The target is the bacteriocin immunity protein from Leuconostoc.

Target sequence: MFKNNDQKFLMSFVSNHANLTDAEKNIISKTLNQLNDQHVSQYREMGLLTHSLQILSLNCKLSTDGLLLLKKLHQKDWFVGILYNLRFLR
Starting binder, the first reference: MSERERKIARLEKIRDDIREYYQAYKAGDPSAMKKAVEALEEAKEVVKEDFPEAVEPFERLMRLILEEGLMELAAGKAHSFILMLIDKLQ

Predicted structure:
Amino acid sequence: MFKNNDQKFLMSFVSNHANLTDAEKNIISKTLNQLNDQHVSQYREMGLLTHSLQILSLNCKLSTDGLLLLKKLHQKDWFVGILYNLRFLR
Amino acid sequence: MSERERKIARLEKIRDDIREYYQAYKAGDPSAMKKAVEALEEAKEVVKEDFPEAVEPFERLMRLILEEGLMELAAGKAHSFILMLIDKLQ
């Protein structure tokens, strides 16, 4: 089982939300695999997950469970997540 | 209706407009990026008194489109950011 808070959060979310689509599950699974790697930036990987969900939403492919995940990611790391996503753009 | 409710309704419209303009951009509509910038300016004006910390993020999103042409990145971040601001107003 994964040992960091982001991994535990995502695992719990997947376990508790049965209506995630295959696309959403694939994105989350990819993130979980990356979070296993001690040399990967955990903060960057959670930002990439957030972006992937945003793109699904823009393409009208985000489920209600996927939207809930996106909102929880913002609530949990709202200030940090926004600064991460925007500061690389200047 | 209250001022808060008017702001929420306006942000919901802007959220939906940004999705529409993103789809138009993907379809090759040359006006989509300008319309998205105008929507971002409007969202900034709607929230600037309640969330002065949102002004700079919206301005950065507008620059992403105007200066870098990064419509998908800007639209995704804007859509997500507006969702969060709506939640905070409720």

The structures and binding outcomes described here all come from a structure prediction model; none is a laboratory measurement.

### Variant 1: positions 19, 63 and 72

The substitutions are Arg19 to Tyr in binder helix 1, Arg63 to Asp in helix 3 and Glu72 to Pro in helix 4. In the reference, Arg19 hydrogen-bonds to target Ser57, both side chain and backbone, and touches Cys60. Arg63 has no lasting contact, and Glu72 lies against target Ile55. The triple variant binds the target worse, probably, and the reference stays. The model gives no reliable placement for it, so new contacts cannot be read. Proline fits poorly inside a helix, which may contribute, but the three effects are not separable.

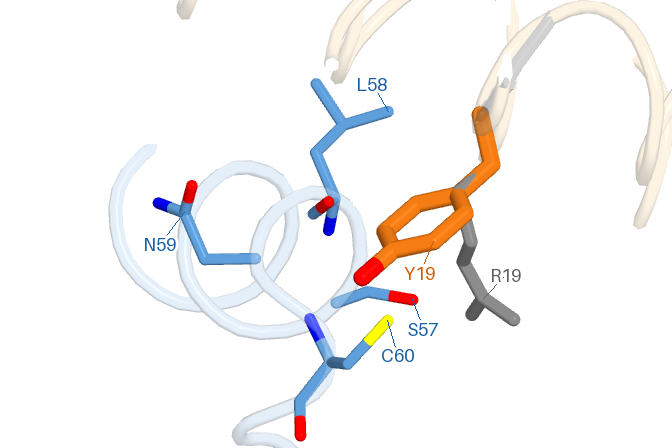
Arg19 to Tyr laid onto the reference pose, near target Ser57, Leu58, Asn59 and Cys60 (old side chain gray, new one orange, target residues blue). Here and below, any dashes link polar atoms that lie close in one sampled model; the text counts only contacts that most of the models share.

### Variant 2: positions 72 and 76

Two helix 4 substitutions are combined: Glu72 to Gln and Gly76 to Asn. Glu72 rests on target Ile55, while Gly76 sits near Gln54 and Leu58 with hardly any contact. With both in place, binding to the target is predicted to be weaker than for the reference, which is kept. No dependable pose emerges. Asn76 puts a larger, polar side chain where glycine has none, so crowding is one possible reason.

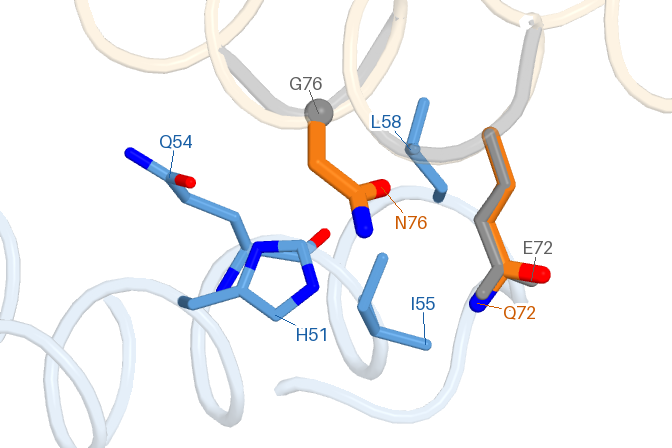
Gly76 to Asn and Glu72 to Gln laid onto the reference pose, with target His51, Gln54, Ile55 and Leu58.

### Variant 3: position 80

Ser80 to Ala is a single substitution in helix 4. Ser80 hydrogen-bonds to target Gln54 and His74 and touches both. Predicted effect on affinity, Ser80 to Ala: none expected. The reference is unchanged. Ala80 still touches Gln54 and His74 but cannot form the side-chain hydrogen bonds, which suggests that those bonds add little here.

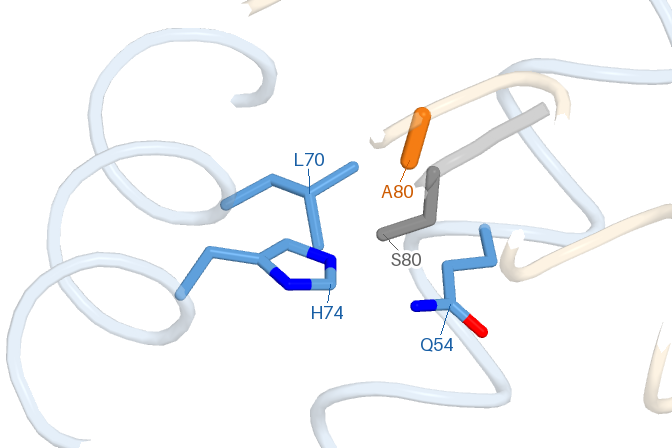
Ser80 to Ala, with target Gln54, Leu70 and His74.

### Variant 4: positions 76, 79 and 88

Three helix 4 substitutions come together: Gly76 to Ala, His79 to Asn and Lys88 to Arg. Gly76 has only marginal contact with target Gln54 and Leu58, His79 lies on Leu58, and Lys88 lies on Trp78. Once this variant is adopted, the binder is predicted to bind the target more tightly; all three substitutions carry forward into the new reference. Ala76 now touches Gln54, Asn79 hydrogen-bonds to Ser57, and Arg88 stays on Trp78. Lys77 gains a hydrogen bond to Gln54, while Arg19 and Gln23 lose bonds to the target backbone and Ser80 loses its packing on His74. The new polar pairing with Ser57 may help, though no single substitution can be credited.

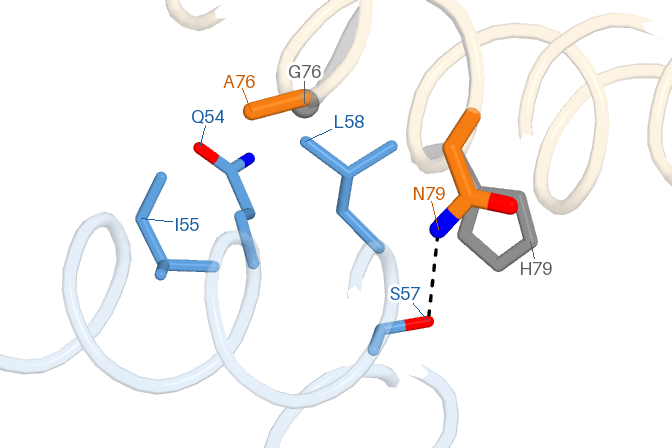
Gly76 to Ala and His79 to Asn, with target Gln54, Ile55, Ser57 and Leu58.

### Variant 5: position 26

Lys26 to Leu replaces a helix 1 residue that hydrogen-bonds to target Asn59. What it does, basically, is leave predicted binding as it was, and the reference stands. Leu26 makes no lasting contact with the target. The lost hydrogen bond therefore seems to contribute little on its own.

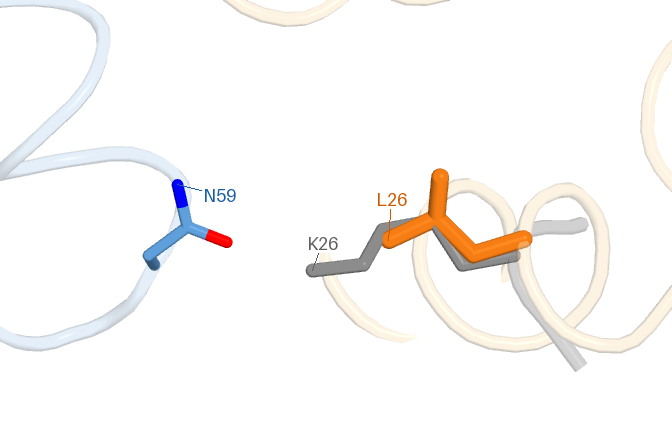
Lys26 to Leu, with target Asn59.

### Variant 6: position 19

Arg19 to Asn is tested alone. In the current reference, Arg19 lies along target Leu58. The Asn19 variant binds the target much worse, probably, and is not carried forward. The model offers no trustworthy pose. Because nothing else changes, the loss belongs to this position: asparagine is shorter and uncharged, and likely cannot replace arginine's reach.

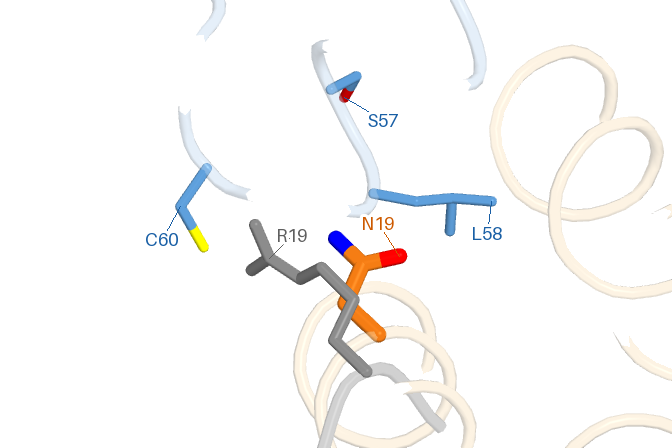
Arg19 to Asn, with target Ser57, Leu58 and Cys60.

### Variant 7: positions 60, 84 and 88

The substitutions are Arg60 to Lys in helix 3, with Met84 to Ile and Arg88 to Lys in helix 4. Arg60 hydrogen-bonds to the backbone of target Leu86 and touches Leu86 and Arg90, although its charge matches that of Arg90. Met84 covers His74 and Trp78; Arg88 lies on Trp78. With these three in place, binding to the target is predicted to be weaker than for the reference, which remains. Lys60 keeps only the unfavorable proximity to Arg90. Ile84 holds its contacts and adds Ile82, and Lys88 stays on Trp78, but binder Asp87 loses its salt bridge with target Lys71. The losses around positions 60 and 87 probably outweigh the gain.

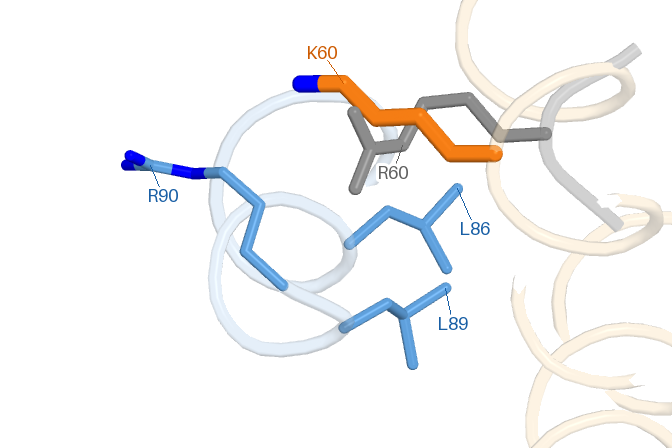
Arg60 to Lys, with target Leu86, Leu89 and Arg90.

### Variant 8: position 88

Arg88 to Tyr changes the helix 4 residue that lies on target Trp78. Predicted effect on affinity, Arg88 to Tyr: detrimental. Arg88 stays in the reference. There is no reliable pose to explain the result. Tyrosine could in principle meet a tryptophan well, but it lacks arginine's positive charge, which may matter here.

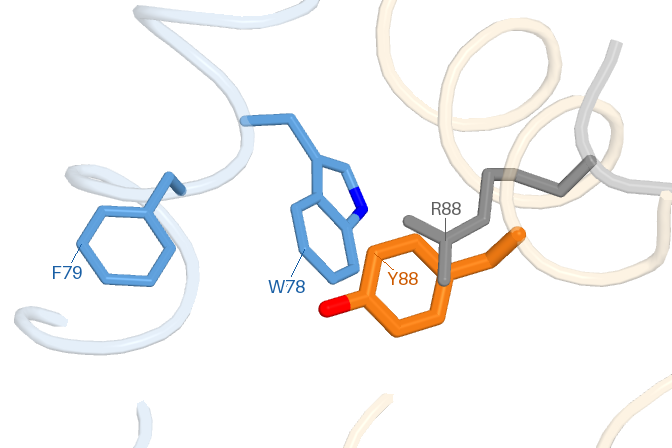
Arg88 to Tyr, with target Trp78 and Phe79.

### Variant 9: positions 23, 57 and 83

Gln23 to Ile in helix 1, Pro57 to Met in helix 3 and Leu83 to Lys in helix 4 are combined. Gln23 hydrogen-bonds to target Asn59, Pro57 touches Ile82, and binder Leu83 only grazes Ser57 and Leu67. Once this variant is adopted, the binder is predicted to bind the target far more loosely, so the reference is retained. No contacts can be read with confidence. Isoleucine cannot make the side-chain hydrogen bond of Gln23, and Lys83 brings a charge near Leu67; either may contribute.

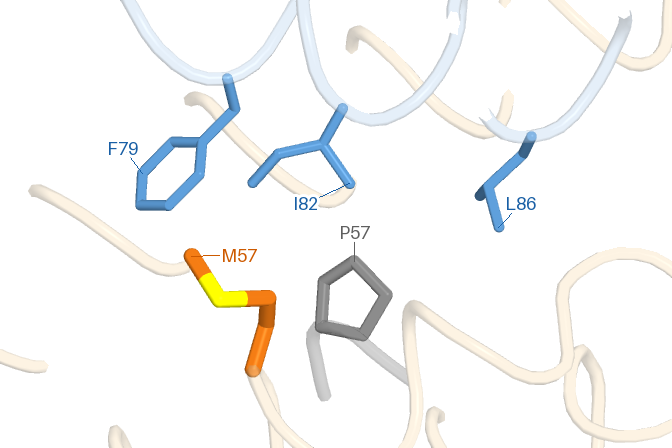
Pro57 to Met, with target Phe79, Ile82 and Leu86.

### Variant 10: positions 19 and 23

Two helix 1 substitutions are paired: Arg19 to Lys and Gln23 to Arg. Arg19 lies on target Leu58, and Gln23 hydrogen-bonds to Asn59. What the pair does, basically, is reduce predicted binding; neither is kept. The model finds no dependable placement. Lysine preserves the charge at position 19, so charge alone may not suffice there, although Arg23 could equally be at fault.

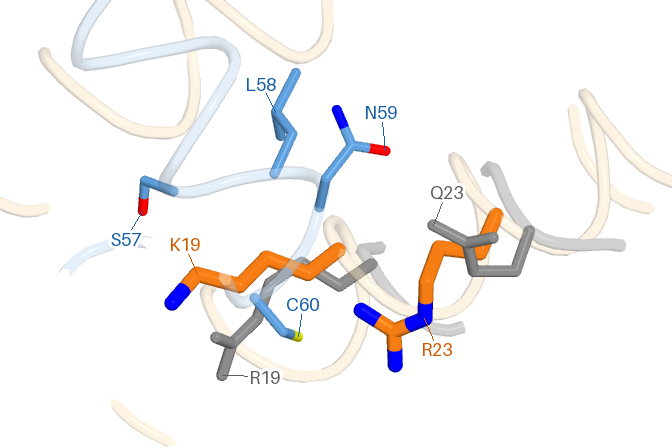
Arg19 to Lys and Gln23 to Arg, with target Ser57, Leu58, Asn59 and Cys60.

### Variant 11: positions 19, 77 and 85

Arg19 to Phe in helix 1 joins Lys77 to Thr and Leu85 to Ile in helix 4. Arg19 lies on target Leu58. Lys77 hydrogen-bonds to His51 and Gln54 and also touches Asn85, while Leu85 sits on Trp78. This variant binds the target much worse, probably, and the reference holds. Its pose is not reliable. Threonine is much shorter than lysine and probably cannot span the same contacts, but the shares of the three changes remain unknown.

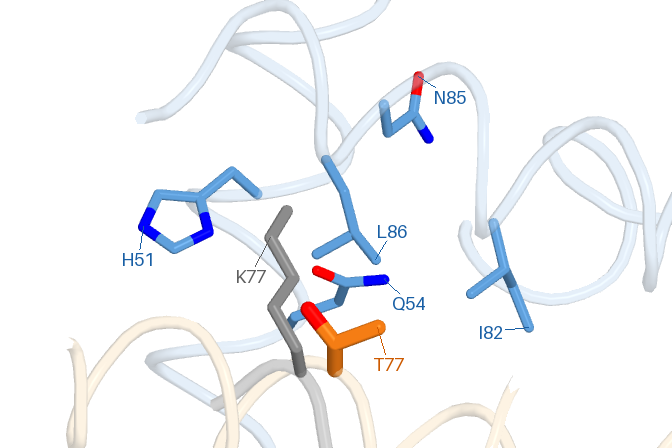
Lys77 to Thr, with target His51, Gln54, Ile82, Asn85 and Leu86.

### Variant 12: positions 60 and 81

Arg60 to Glu in helix 3 is combined with Phe81 to Met in helix 4. Arg60 bonds to the backbone of target Leu86 and touches Leu86 and Arg90, with like charges close together. Phe81 lies on Ile82. With both in place, binding to the target is predicted to be stronger than for the reference, and both carry forward. Glu60 forms a salt bridge with Arg87 and touches target Leu83 and Leu86; Met81 reaches Trp78, Phe79 and Ile82. Nearby, Glu56 also pairs with Arg87 and touches Leu83, and Ala54 meets Phe79, while Lys26 loses its bond to Asn59. Replacing like charge with opposite charge likely helps, though Met81 may share the credit.

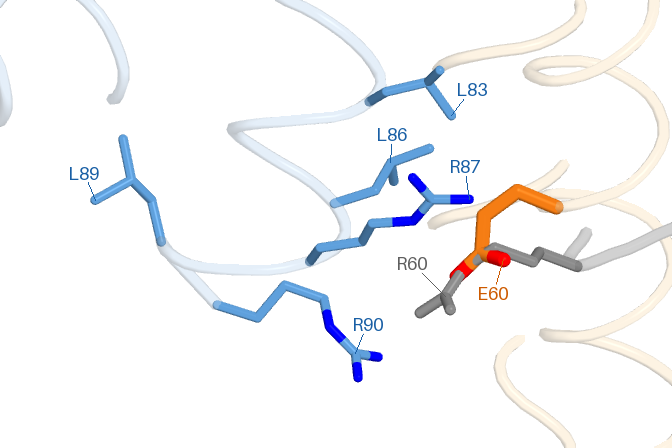
Arg60 to Glu, with target Leu83, Leu86, Arg87, Leu89 and Arg90.

### Variant 13: positions 72 and 85

Glu72 to Gln and Leu85 to Asp both fall in helix 4. Glu72 rests on target Ile55, and Leu85 on Phe79. Predicted effect on affinity, Glu72 to Gln with Leu85 to Asp: strongly detrimental. The reference stays. Gln72 keeps its contact, whereas Asp85 has none that lasts; Ala54 loses Phe79 and Glu56 loses its salt bridge with Arg87. A charged side chain in place of a greasy one beside Phe79 is the likelier cause, though the pair is not separated.

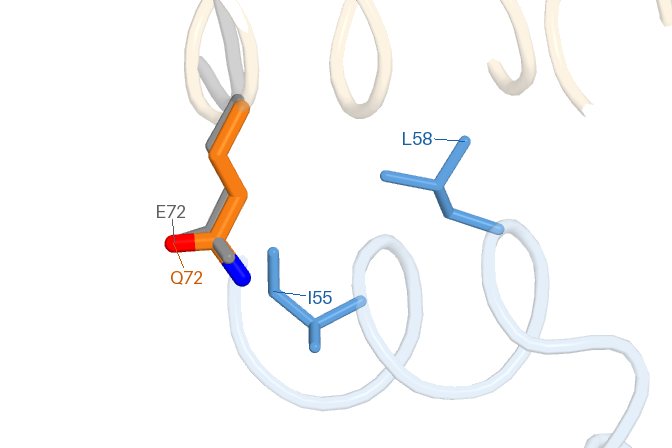
Glu72 to Gln, with target Ile55 and Leu58.

### Variant 14: positions 70, 72 and 77

Leu70 to Tyr, in the loop before helix 4, accompanies Glu72 to Asp and Lys77 to Glu within that helix. Binder Leu70 hardly meets target Arg90, Glu72 rests on Ile55, and Lys77 hydrogen-bonds to Gln54 and touches Gln54 and Leu86. Once this variant is adopted, the binder is predicted to bind the target far more loosely; nothing carries forward. Tyr70 gains contact with Arg90, but Asp72 is only marginally near Ile55, and Glu77 keeps Leu86 while losing Gln54. Arg19, Gln23 and Leu64 also gain contacts, evidently without compensating. Reversing the charge at position 77 may be costly.

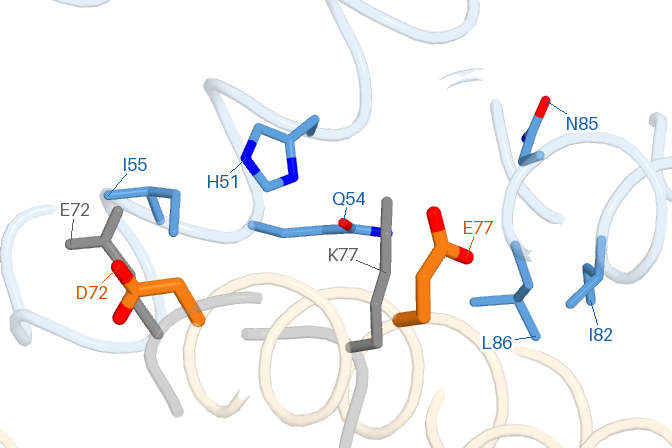
Lys77 to Glu and Glu72 to Asp, with target His51, Gln54, Ile55, Ile82, Asn85 and Leu86.

### Variant 15: position 83

Leu83 to Ile is a single substitution in helix 4, where binder Leu83 only grazes target Ser57 and Leu67. What it does, basically, is boost predicted binding, and Ile83 enters the reference. Its own contacts are as marginal as before. Elsewhere, Gln23 and Lys26 gain hydrogen bonds to Asn59, and Glu60 loses its contact with Leu86. The contacts at position 83 do not explain the gain.

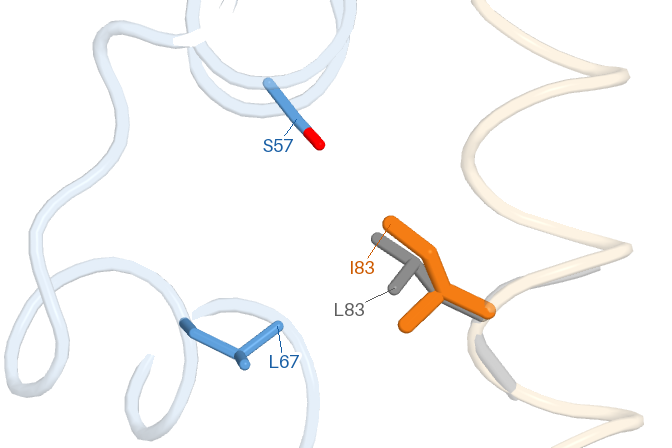
Leu83 to Ile, with target Ser57 and Leu67.

### Variant 16: position 81

Met81 to Phe changes a helix 4 residue that touches target Trp78, Phe79 and Ile82. The Phe81 variant binds the target worse, probably, so Met81 remains. Phe81 keeps Phe79 and Ile82 but loses Trp78. Glu60 regains Leu86, while Lys26 loses its bond to Asn59 and Pro57 its contact with Phe79. The flexible methionine probably suits this mixed greasy surface better than a rigid ring.

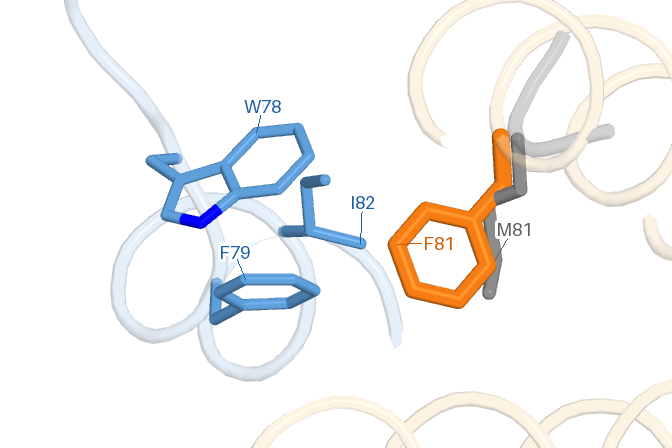
Met81 to Phe, with target Trp78, Phe79 and Ile82.

### Variant 17: positions 22, 76 and 79

Tyr22 to Leu in helix 1 is combined with Ala76 to Leu and Asn79 to Phe in helix 4. Tyr22 lies on target Leu58, Ala76 touches Gln54 and Ile55, and Asn79 hydrogen-bonds to Ser57 and touches Leu58. With these in place, binding to the target is predicted to be much weaker than for the reference, which is kept. No reliable pose is available. Phenylalanine cannot make the side-chain hydrogen bond of Asn79, and Leu76 may be too large, but the causes cannot be divided.

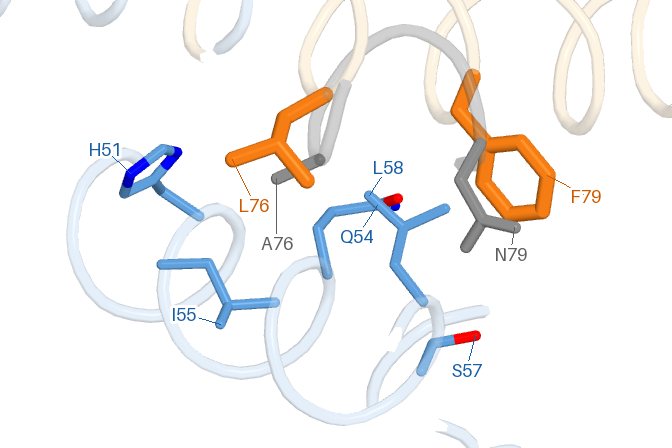
Ala76 to Leu and Asn79 to Phe, with target His51, Gln54, Ile55, Ser57 and Leu58.

### The best design and what the target favors

The best design carries Arg60 to Glu, Gly76 to Ala, His79 to Asn, Phe81 to Met, Leu83 to Ile and Lys88 to Arg. Its predicted binding is far stronger than that of the starting binder.

Best binder: MSERERKIARLEKIRDDIREYYQAYKAGDPSAMKKAVEALEEAKEVVKEDFPEAVEPFEELMRLILEEGLMELAAAKANSMIIMLIDRLQ

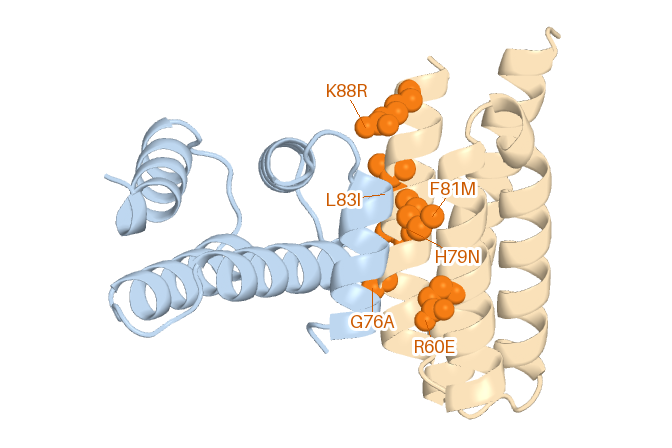
The whole complex, target pale blue and binder pale orange, with the side chains that differ from the starting binder as orange spheres.

The predictions favor a long, positively charged arginine at position 19, beside target Ser57, Leu58 and Cys60. Asparagine there is costly by itself, and Tyr, Lys and Phe appear only in weaker combinations. Arginine is also favored at position 88 against Trp78: tyrosine alone weakens predicted binding, while the case against lysine is less clear.

Around target Arg87 and Arg90, negative charge looks suitable. Glu60 and Glu56 pair with Arg87, and Glu68 with Arg90, although the gain at position 60 arrives together with Met81. The greasy patch of Trp78, Phe79 and Ile82 favors methionine at position 81, where phenylalanine is weaker in a direct comparison. Leu85 belongs to the same patch, and a charge there is probably best avoided.

Near Gln54, Ser57 and Leu58, the best design uses a small alanine at 76, a polar asparagine at 79 and a lysine at 77; larger, greasier or oppositely charged replacements appear only in weaker combinations. Isoleucine is favored at 83 for reasons the contacts leave open. Positions 26 and 80 look tolerant, since losing their hydrogen bonds leaves predicted binding about level.